# Reshaping a nanobody against a Hymenobacter PH domain-containing protein

The most distinctive residue of the site was a leucine at the very end of the target sequence, just beyond a helix. The target was a PH domain-containing protein from Hymenobacter, possibly a single domain of it, and the binder was a nanobody.

Target sequence: MSIAHSTSAKQFETTLAALGTEDLGQLAAAAPEKIDGWIELLRGGSGTSYDTLIGDLVALKGYLAGGDAAQISASLQTLAENINALADGANPIFLDSLYKLGQKLSDIARELKQL

Starting nanobody: QVQLQESGGGLVQAGGSLRLSCAASGRTFSISAMGWFRQAPGKEREFVAAIYTSLGATKYVDSVKGRFTISRDNSKNTVYLEMNSLKPEDTAVYYCGARVRTYRGPRTPVTEIYWGQGTQVTVSS

Predicted structure:
Amino acid sequence: MSIAHSTSAKQFETTLAALGTEDLGQLAAAAPEKIDGWIELLRGGSGTSYDTLIGDLVALKGYLAGGDAAQISASLQTLAENINALADGANPIFLDSLYKLGQKLSDIARELKQL
Amino acid sequence: QVQLQESGGGLVQAGGSLRLSCAASGRTFSISAMGWFRQAPGKEREFVAAIYTSLGATKYVDSVKGRFTISRDNSKNTVYLEMNSLKPEDTAVYYCGARVRTYRGPRTPVTEIYWGQGTQVTVSS
């Protein structure tokens, strides 16, 4: 009984789309709890692509605690690339939302480039 | 436009500490990063440290890691540089910088960097 059934997939896509509309930088104080929520949602799905994203999110949480912009930027870029790879294999219904999320993560990574 | 005012520079003996402050003022602005650069006599301006609005991230040049700490007080639009274990090679004019996002048109974002006037830090041996 996969949480990736059509109702679960719509909830998953809705959650990822919501992430794409949030200003993740302004939510830094709450970011560990939000990241944990995303990890739980992905653990309810299936497939090795979700395992990769879960790993990326765990790493991002660790780098956020350290606060180093370069490590955070590299982690965000890795997550964005893996989101884009998921989009390449995803149901066409989710394609646009996943690409938007990947782009948002890349944009934040770019904002963290050296001043 | 954004105006930046540095303070806290001065003369200190090697091994000592100083705290620099940089207050941002002016009309409403969206600052994505604030930081410190320094310029020693006869040298190019070099990056020292930055703090980013996104995720509260920071960055330091290697020569100051473990000795300098950048922090931000968002309620006062002020960034601080706590400088500990100062060395003569830290002697420089320290400039505050701010990266501001603005728009030339409705969908044309532009990034500009504003600079303060600088504050002298002198570390005597």

Every structure and binding outcome here was predicted by computation, and none was measured. Numbering is sequential along each chain and follows no antibody scheme.

At the start, binder F37, A50 and R99 surrounded that leucine, L115. The nanobody's CDR2 loop lay along target G67 and A69, while R101 in CDR3 formed a salt bridge with target E111. A script chose the replacements, and each mutant was built on the running best and compared with it.

## 1. Y52→F and A57→Q

Pairing Y52→F with A57→Q in CDR2 gave a predicted loss, so the starting design stayed. Both original residues had touched target A69, and Y52 had also lain against L112 and K113 and hydrogen-bonded to the target backbone at K113 and L115. The mutant could not be placed with confidence. Either the missing hydroxyl or the bulkier glutamine could have been responsible.

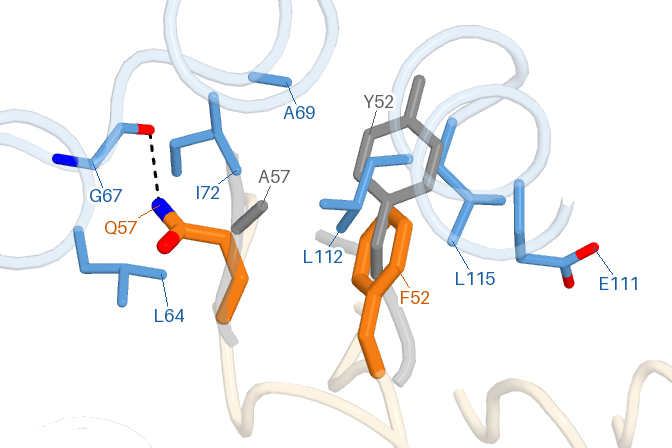
Y52→F and A57→Q, with old side chains gray, new ones orange, and target residues including A69, L112 and L115 blue. Throughout, dashed lines are the polar contacts of just the one model drawn; only those that persist from model to model count as bonds in the text.

## 2. L55→F

The CDR2 replacement L55→F brought a predicted gain and became the running best. Leucine had reached only target L64. Phenylalanine kept that contact and added L24, G25, A28, I72, L76, I108 and L112. These target residues formed a hydrophobic pocket between helices, which the broad, rigid ring probably filled more completely.

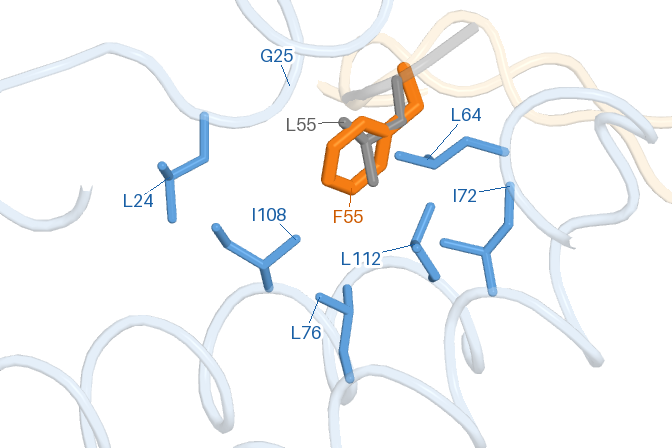
L55→F among target L24, L64, I72, L76, I108 and L112.

## 3. A50→K

A large predicted loss followed A50→K in CDR2, and the mutant was dropped. Alanine had sat against target L115, whereas lysine left no dependable model of the complex. A long, charged side chain likely fitted poorly where a methyl group had met a leucine.

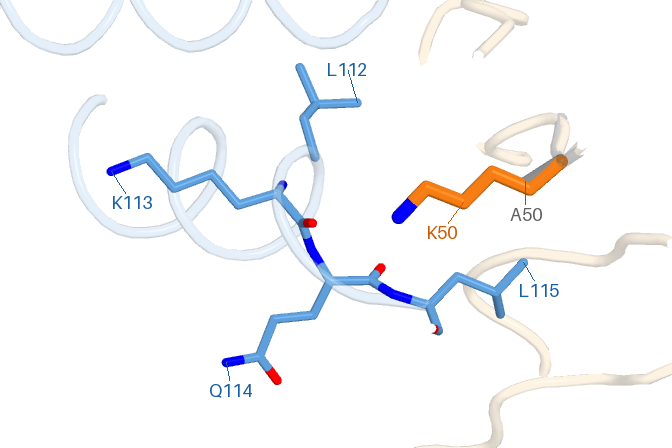
A50→K overlaid on the earlier pose, near target L112 through L115.

## 4. K59→F

K59→F, also in CDR2, produced a large predicted loss and was discarded. Lysine had only grazed target A69 and K113, yet the mutant had no reliable placement. Those faint contacts did not explain so large an effect.

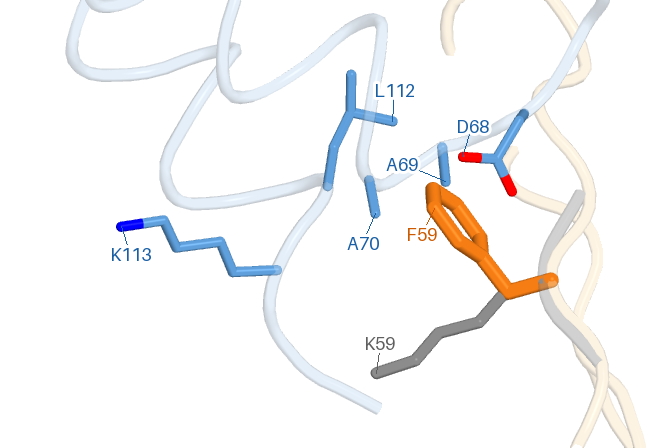
K59→F overlaid on the earlier pose, near target D68, A69 and K113.

## 5. R99→Y

In CDR3, R99→Y left the prediction essentially unchanged and was not adopted. In the running best, arginine had made a salt bridge with target E111 and hydrogen bonds to the backbone of E111 and Q114. Tyrosine instead leaned on target L115. Binder S32 gained contact with target E111, and binder Y52 and K59 with L115, so the new interactions may have offset the lost ones.

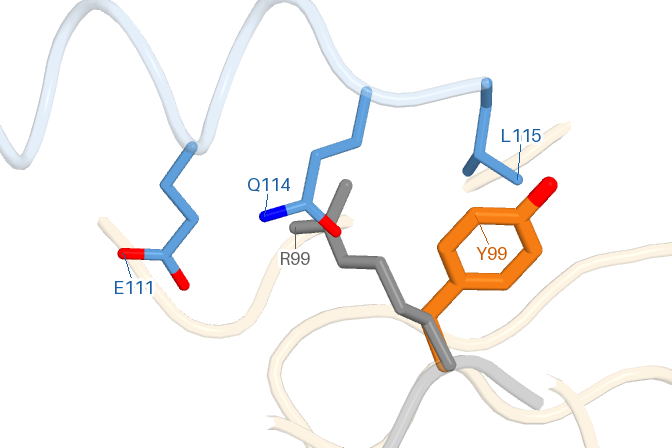
R99→Y beside target E111, Q114 and L115.

## 6. T58→P

The CDR2 mutant T58→P was rejected with a large predicted loss. Binder T58 had paired its backbone with target G67 and A69, and with proline no convincing complex emerged. Proline lacks an amide hydrogen and restricts the backbone's shape, and either property could have broken that pairing.

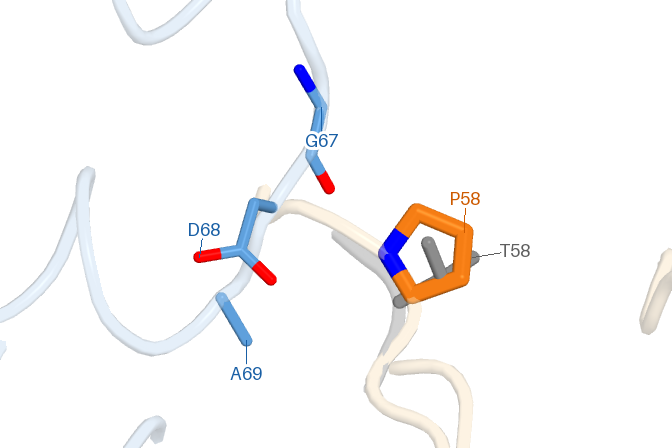
T58→P overlaid on the earlier pose, beside target G67, D68 and A69.

## 7. F55→S

F55→S in CDR2 led to a large predicted loss, so phenylalanine stayed. The ring had occupied the pocket lined by target L24, L64, I72 and their neighbours, and without it the nanobody's position became uncertain. Small, polar serine presumably left that greasy surface uncovered.

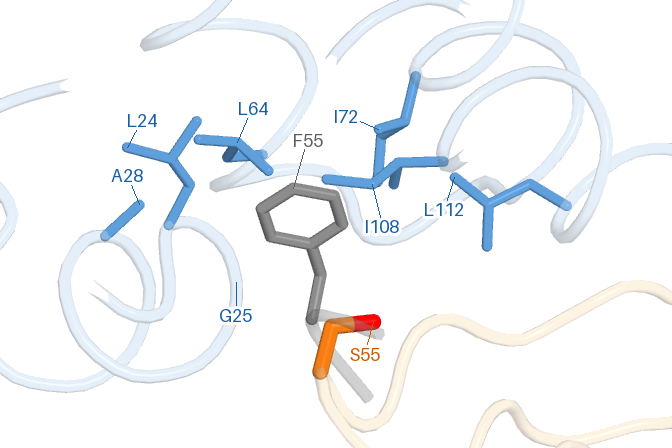
F55→S overlaid on the earlier pose, among target L24, A28, L64 and I72.

## 8. Y52→M

With Y52→M in CDR2, the predicted loss was large and the running best stood. Tyrosine had rested on target A69, L112 and Q114 while hydrogen-bonding to the backbone of the latter two. The mutant gave no trustworthy pose. Methionine offers hydrophobic bulk without a ring or hydroxyl, which suggested that bulk alone was insufficient here.

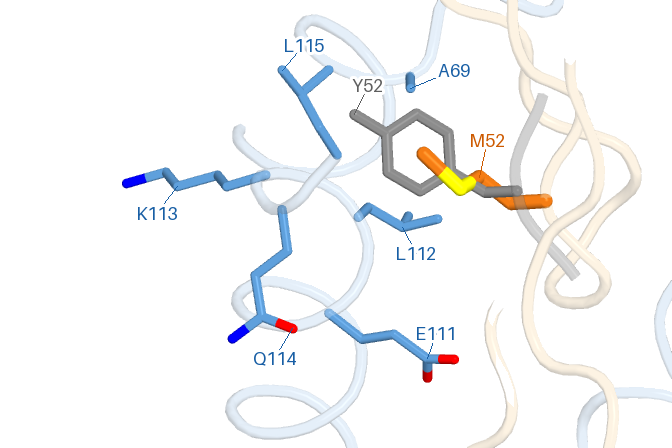
Y52→M near target A69 and E111 through L115.

## 9. S54→N and R99→Y

Combining S54→N in CDR2 with R99→Y in CDR3 caused a large predicted loss, and neither was kept. Both original residues had made polar contacts with target E111, and the mutant lacked a well-defined pose. Since R99→Y alone had been neutral, suspicion fell on the larger asparagine, or on disturbing two partners of E111 at once.

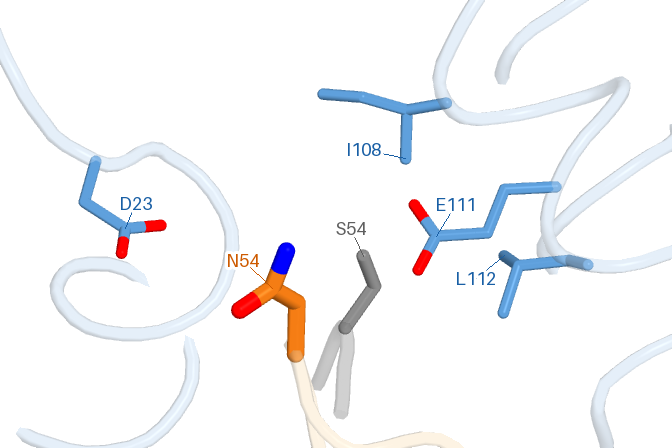
S54→N overlaid on the earlier pose, near target D23, I108, E111 and L112.

## 10. Y52→R and F55→L

The CDR2 pair Y52→R and F55→L was set aside after a large predicted loss. It removed both the ring lying on target A69 and L112 and the ring in the pocket, leaving no credible arrangement of the chains. Leucine at binder position 55 had supported a pose in the starting design, so the charged arginine probably added to the damage.

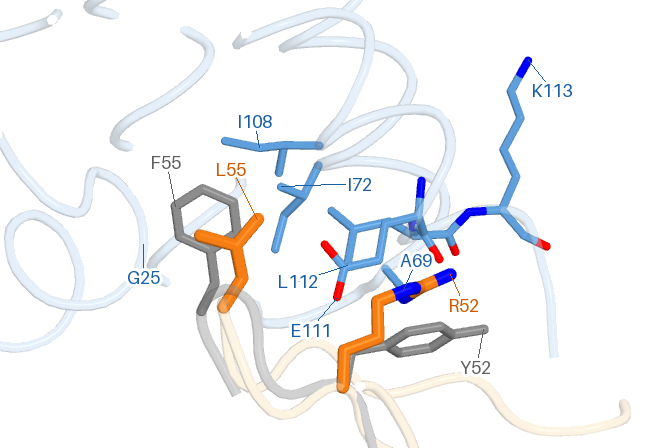
Y52→R and F55→L overlaid on the earlier pose, near target A69, I72, I108 and L112.

## 11. F55→M

F55→M in CDR2 registered a large predicted loss and went no further. Phenylalanine had spanned the pocket from target L24 to L112, but methionine could not be seated reliably. Because even leucine had held a pose, shape seemed to matter alongside hydrophobicity, with a flexible, unbranched chain perhaps making a poor anchor.

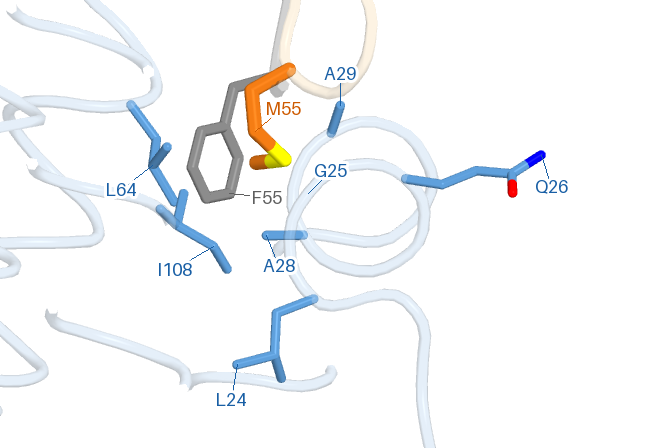
F55→M overlaid on the earlier pose, among target L24, A28, L64 and I108.

## 12. S54→A and T58→W

Together, S54→A and T58→W in CDR2 yielded a predicted gain, and both joined the running best. Alanine gave up serine's hydrogen bond to target E111 and touched L112 instead. Tryptophan preserved the backbone pairing with target G67 and A69 and added packing against G67 and D68. Elsewhere, binder R99 gained a hydrogen bond to the target backbone at K113, while binder Y52 lost its bond at Q114.

Covering the target loop with a flat indole was a plausible benefit, but neither replacement was tried alone, so the credit could not be assigned.

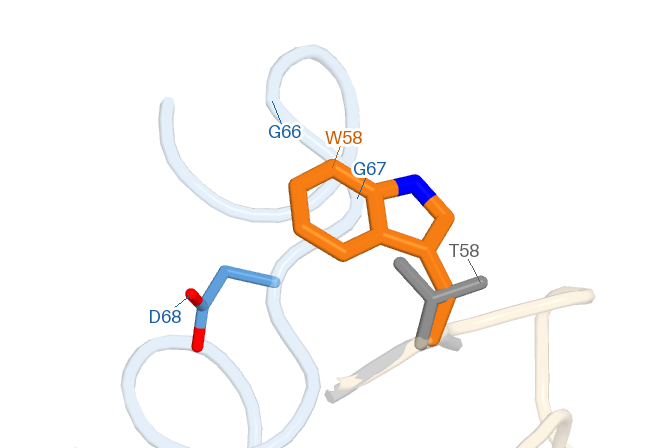
T58→W beside target G66, G67 and D68.

## 13. R104→L

Neither a predicted gain nor a loss came from R104→L in CDR3, and arginine was retained. Neither side chain engaged the target consistently, which fitted the result. Contacts from binder A50 to target L115 and from binder F55 to target L24 slipped away without evident cost.

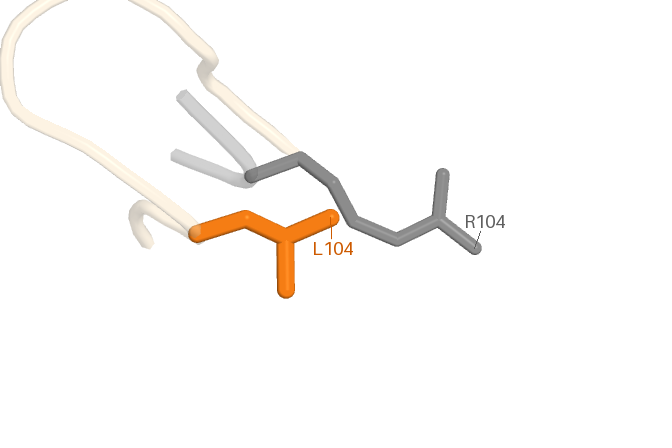
R104→L with the old binder overlaid on the new pose and no target residue close enough to draw.

## 14. I113→M

I113→M in CDR3 delivered a predicted gain and was carried forward. Isoleucine had only brushed target L115, whereas methionine settled against it, probably thanks to its longer reach. Binder Y52 also gained a hydrogen bond to the backbone of target L112. In exchange, binder A54 lost its contact with L112, and binder R99 lost its bonds to the target backbone at E111 and K113.

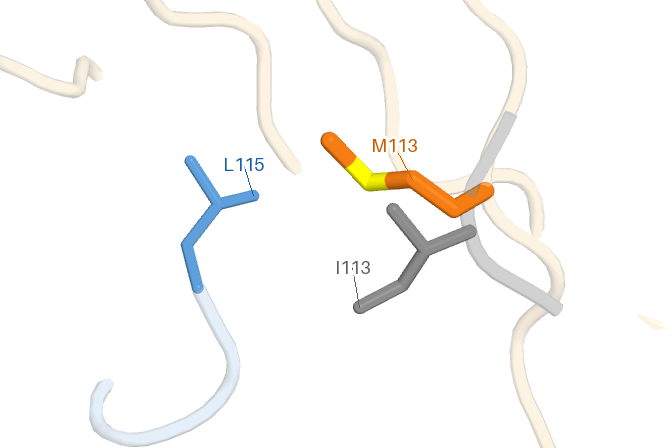
I113→M beside target L115.

## 15. T111→Y

The prediction held level with T111→Y in CDR3, so the running best kept threonine. Its hydrogen bond to target Q114 gave way to a tyrosine that bonded to target E111 and lay against both E111 and Q114. Binder K59 also picked up a hydrogen bond to the backbone of target L115. The added contacts brought no clear advantage, perhaps because polar groups there could be satisfied about as well by water.

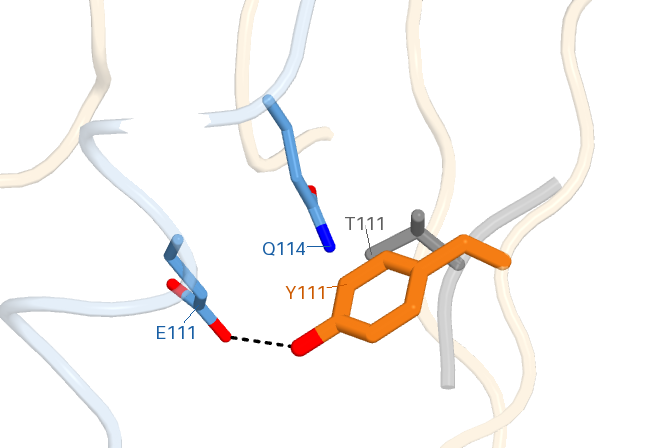
Binder T111→Y beside target E111 and Q114.

## 16. Y52→K

Y52→K in CDR2 incurred a large predicted loss and was not kept. Tyrosine had contacted target A69, E111 and L112 and bonded to the L112 backbone. Lysine packed against L112 alone and bonded to the target backbone at Q114.

Although binder K59 and R99 found new contacts, binder F37, A50 and M113 all lost hold of target L115. The tyrosine may therefore have helped position the target's tail against the nanobody.

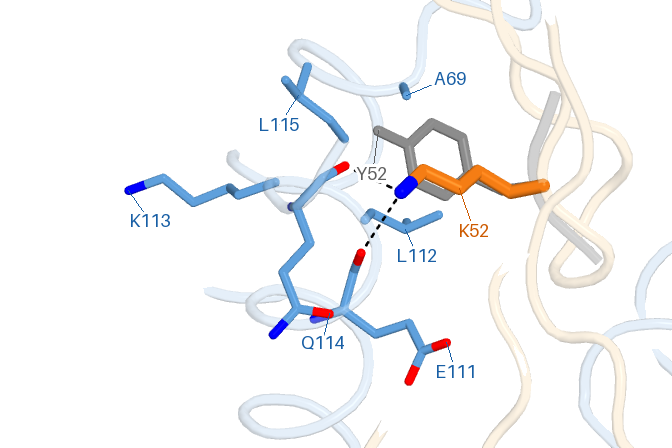
Y52→K near target A69 and E111 through L115.

## The resulting design and what the target wants

The overall best was mutant 14, carrying S54→A, L55→F, T58→W and I113→M. It represented a large predicted gain over the start, with an interface modelled at moderate confidence.

Final nanobody: QVQLQESGGGLVQAGGSLRLSCAASGRTFSISAMGWFRQAPGKEREFVAAIYTAFGAWKYVDSVKGRFTISRDNSKNTVYLEMNSLKPEDTAVYYCGARVRTYRGPRTPVTEMYWGQGTQVTVSS

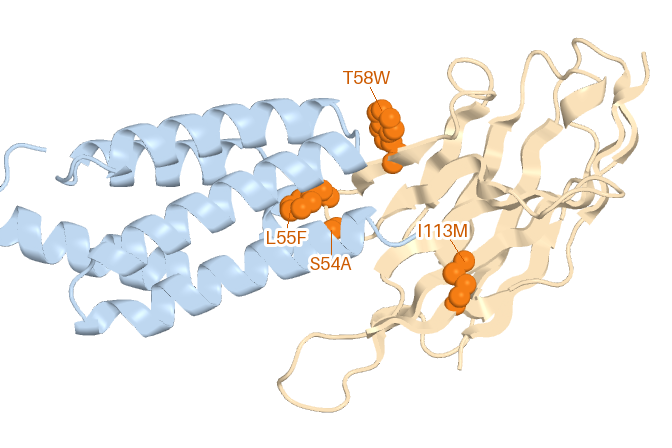
The whole final complex, with the target pale blue, the binder pale orange and the side chains that differ from the start as orange spheres.

The predictions favored an interface carried largely by CDR2. Binder position 55 did best with phenylalanine in the pocket formed by target L24, A28, L64 and I72. Position 52 favored tyrosine, which combined packing on target A69 and L112 with a hydrogen bond to the backbone. Position 58 appeared to need a backbone free to pair with target G67 and A69, and tryptophan served well there when accompanied by alanine at 54.

Around target L115, the models favored a nonpolar cradle of binder A33, F37, F47, A50 and M113, with a small side chain at 50 and a longer one at 113. Binder R101 kept its salt bridge with target E111, though its importance went untested, and the single replacements at binder positions 99, 104 and 111 made little difference.

On these predictions, the binder changes to avoid were serine or methionine at 55, giving up the tyrosine at 52, lysine at 50, proline at 58, phenylalanine at 59, and asparagine at 54 combined with tyrosine at 99.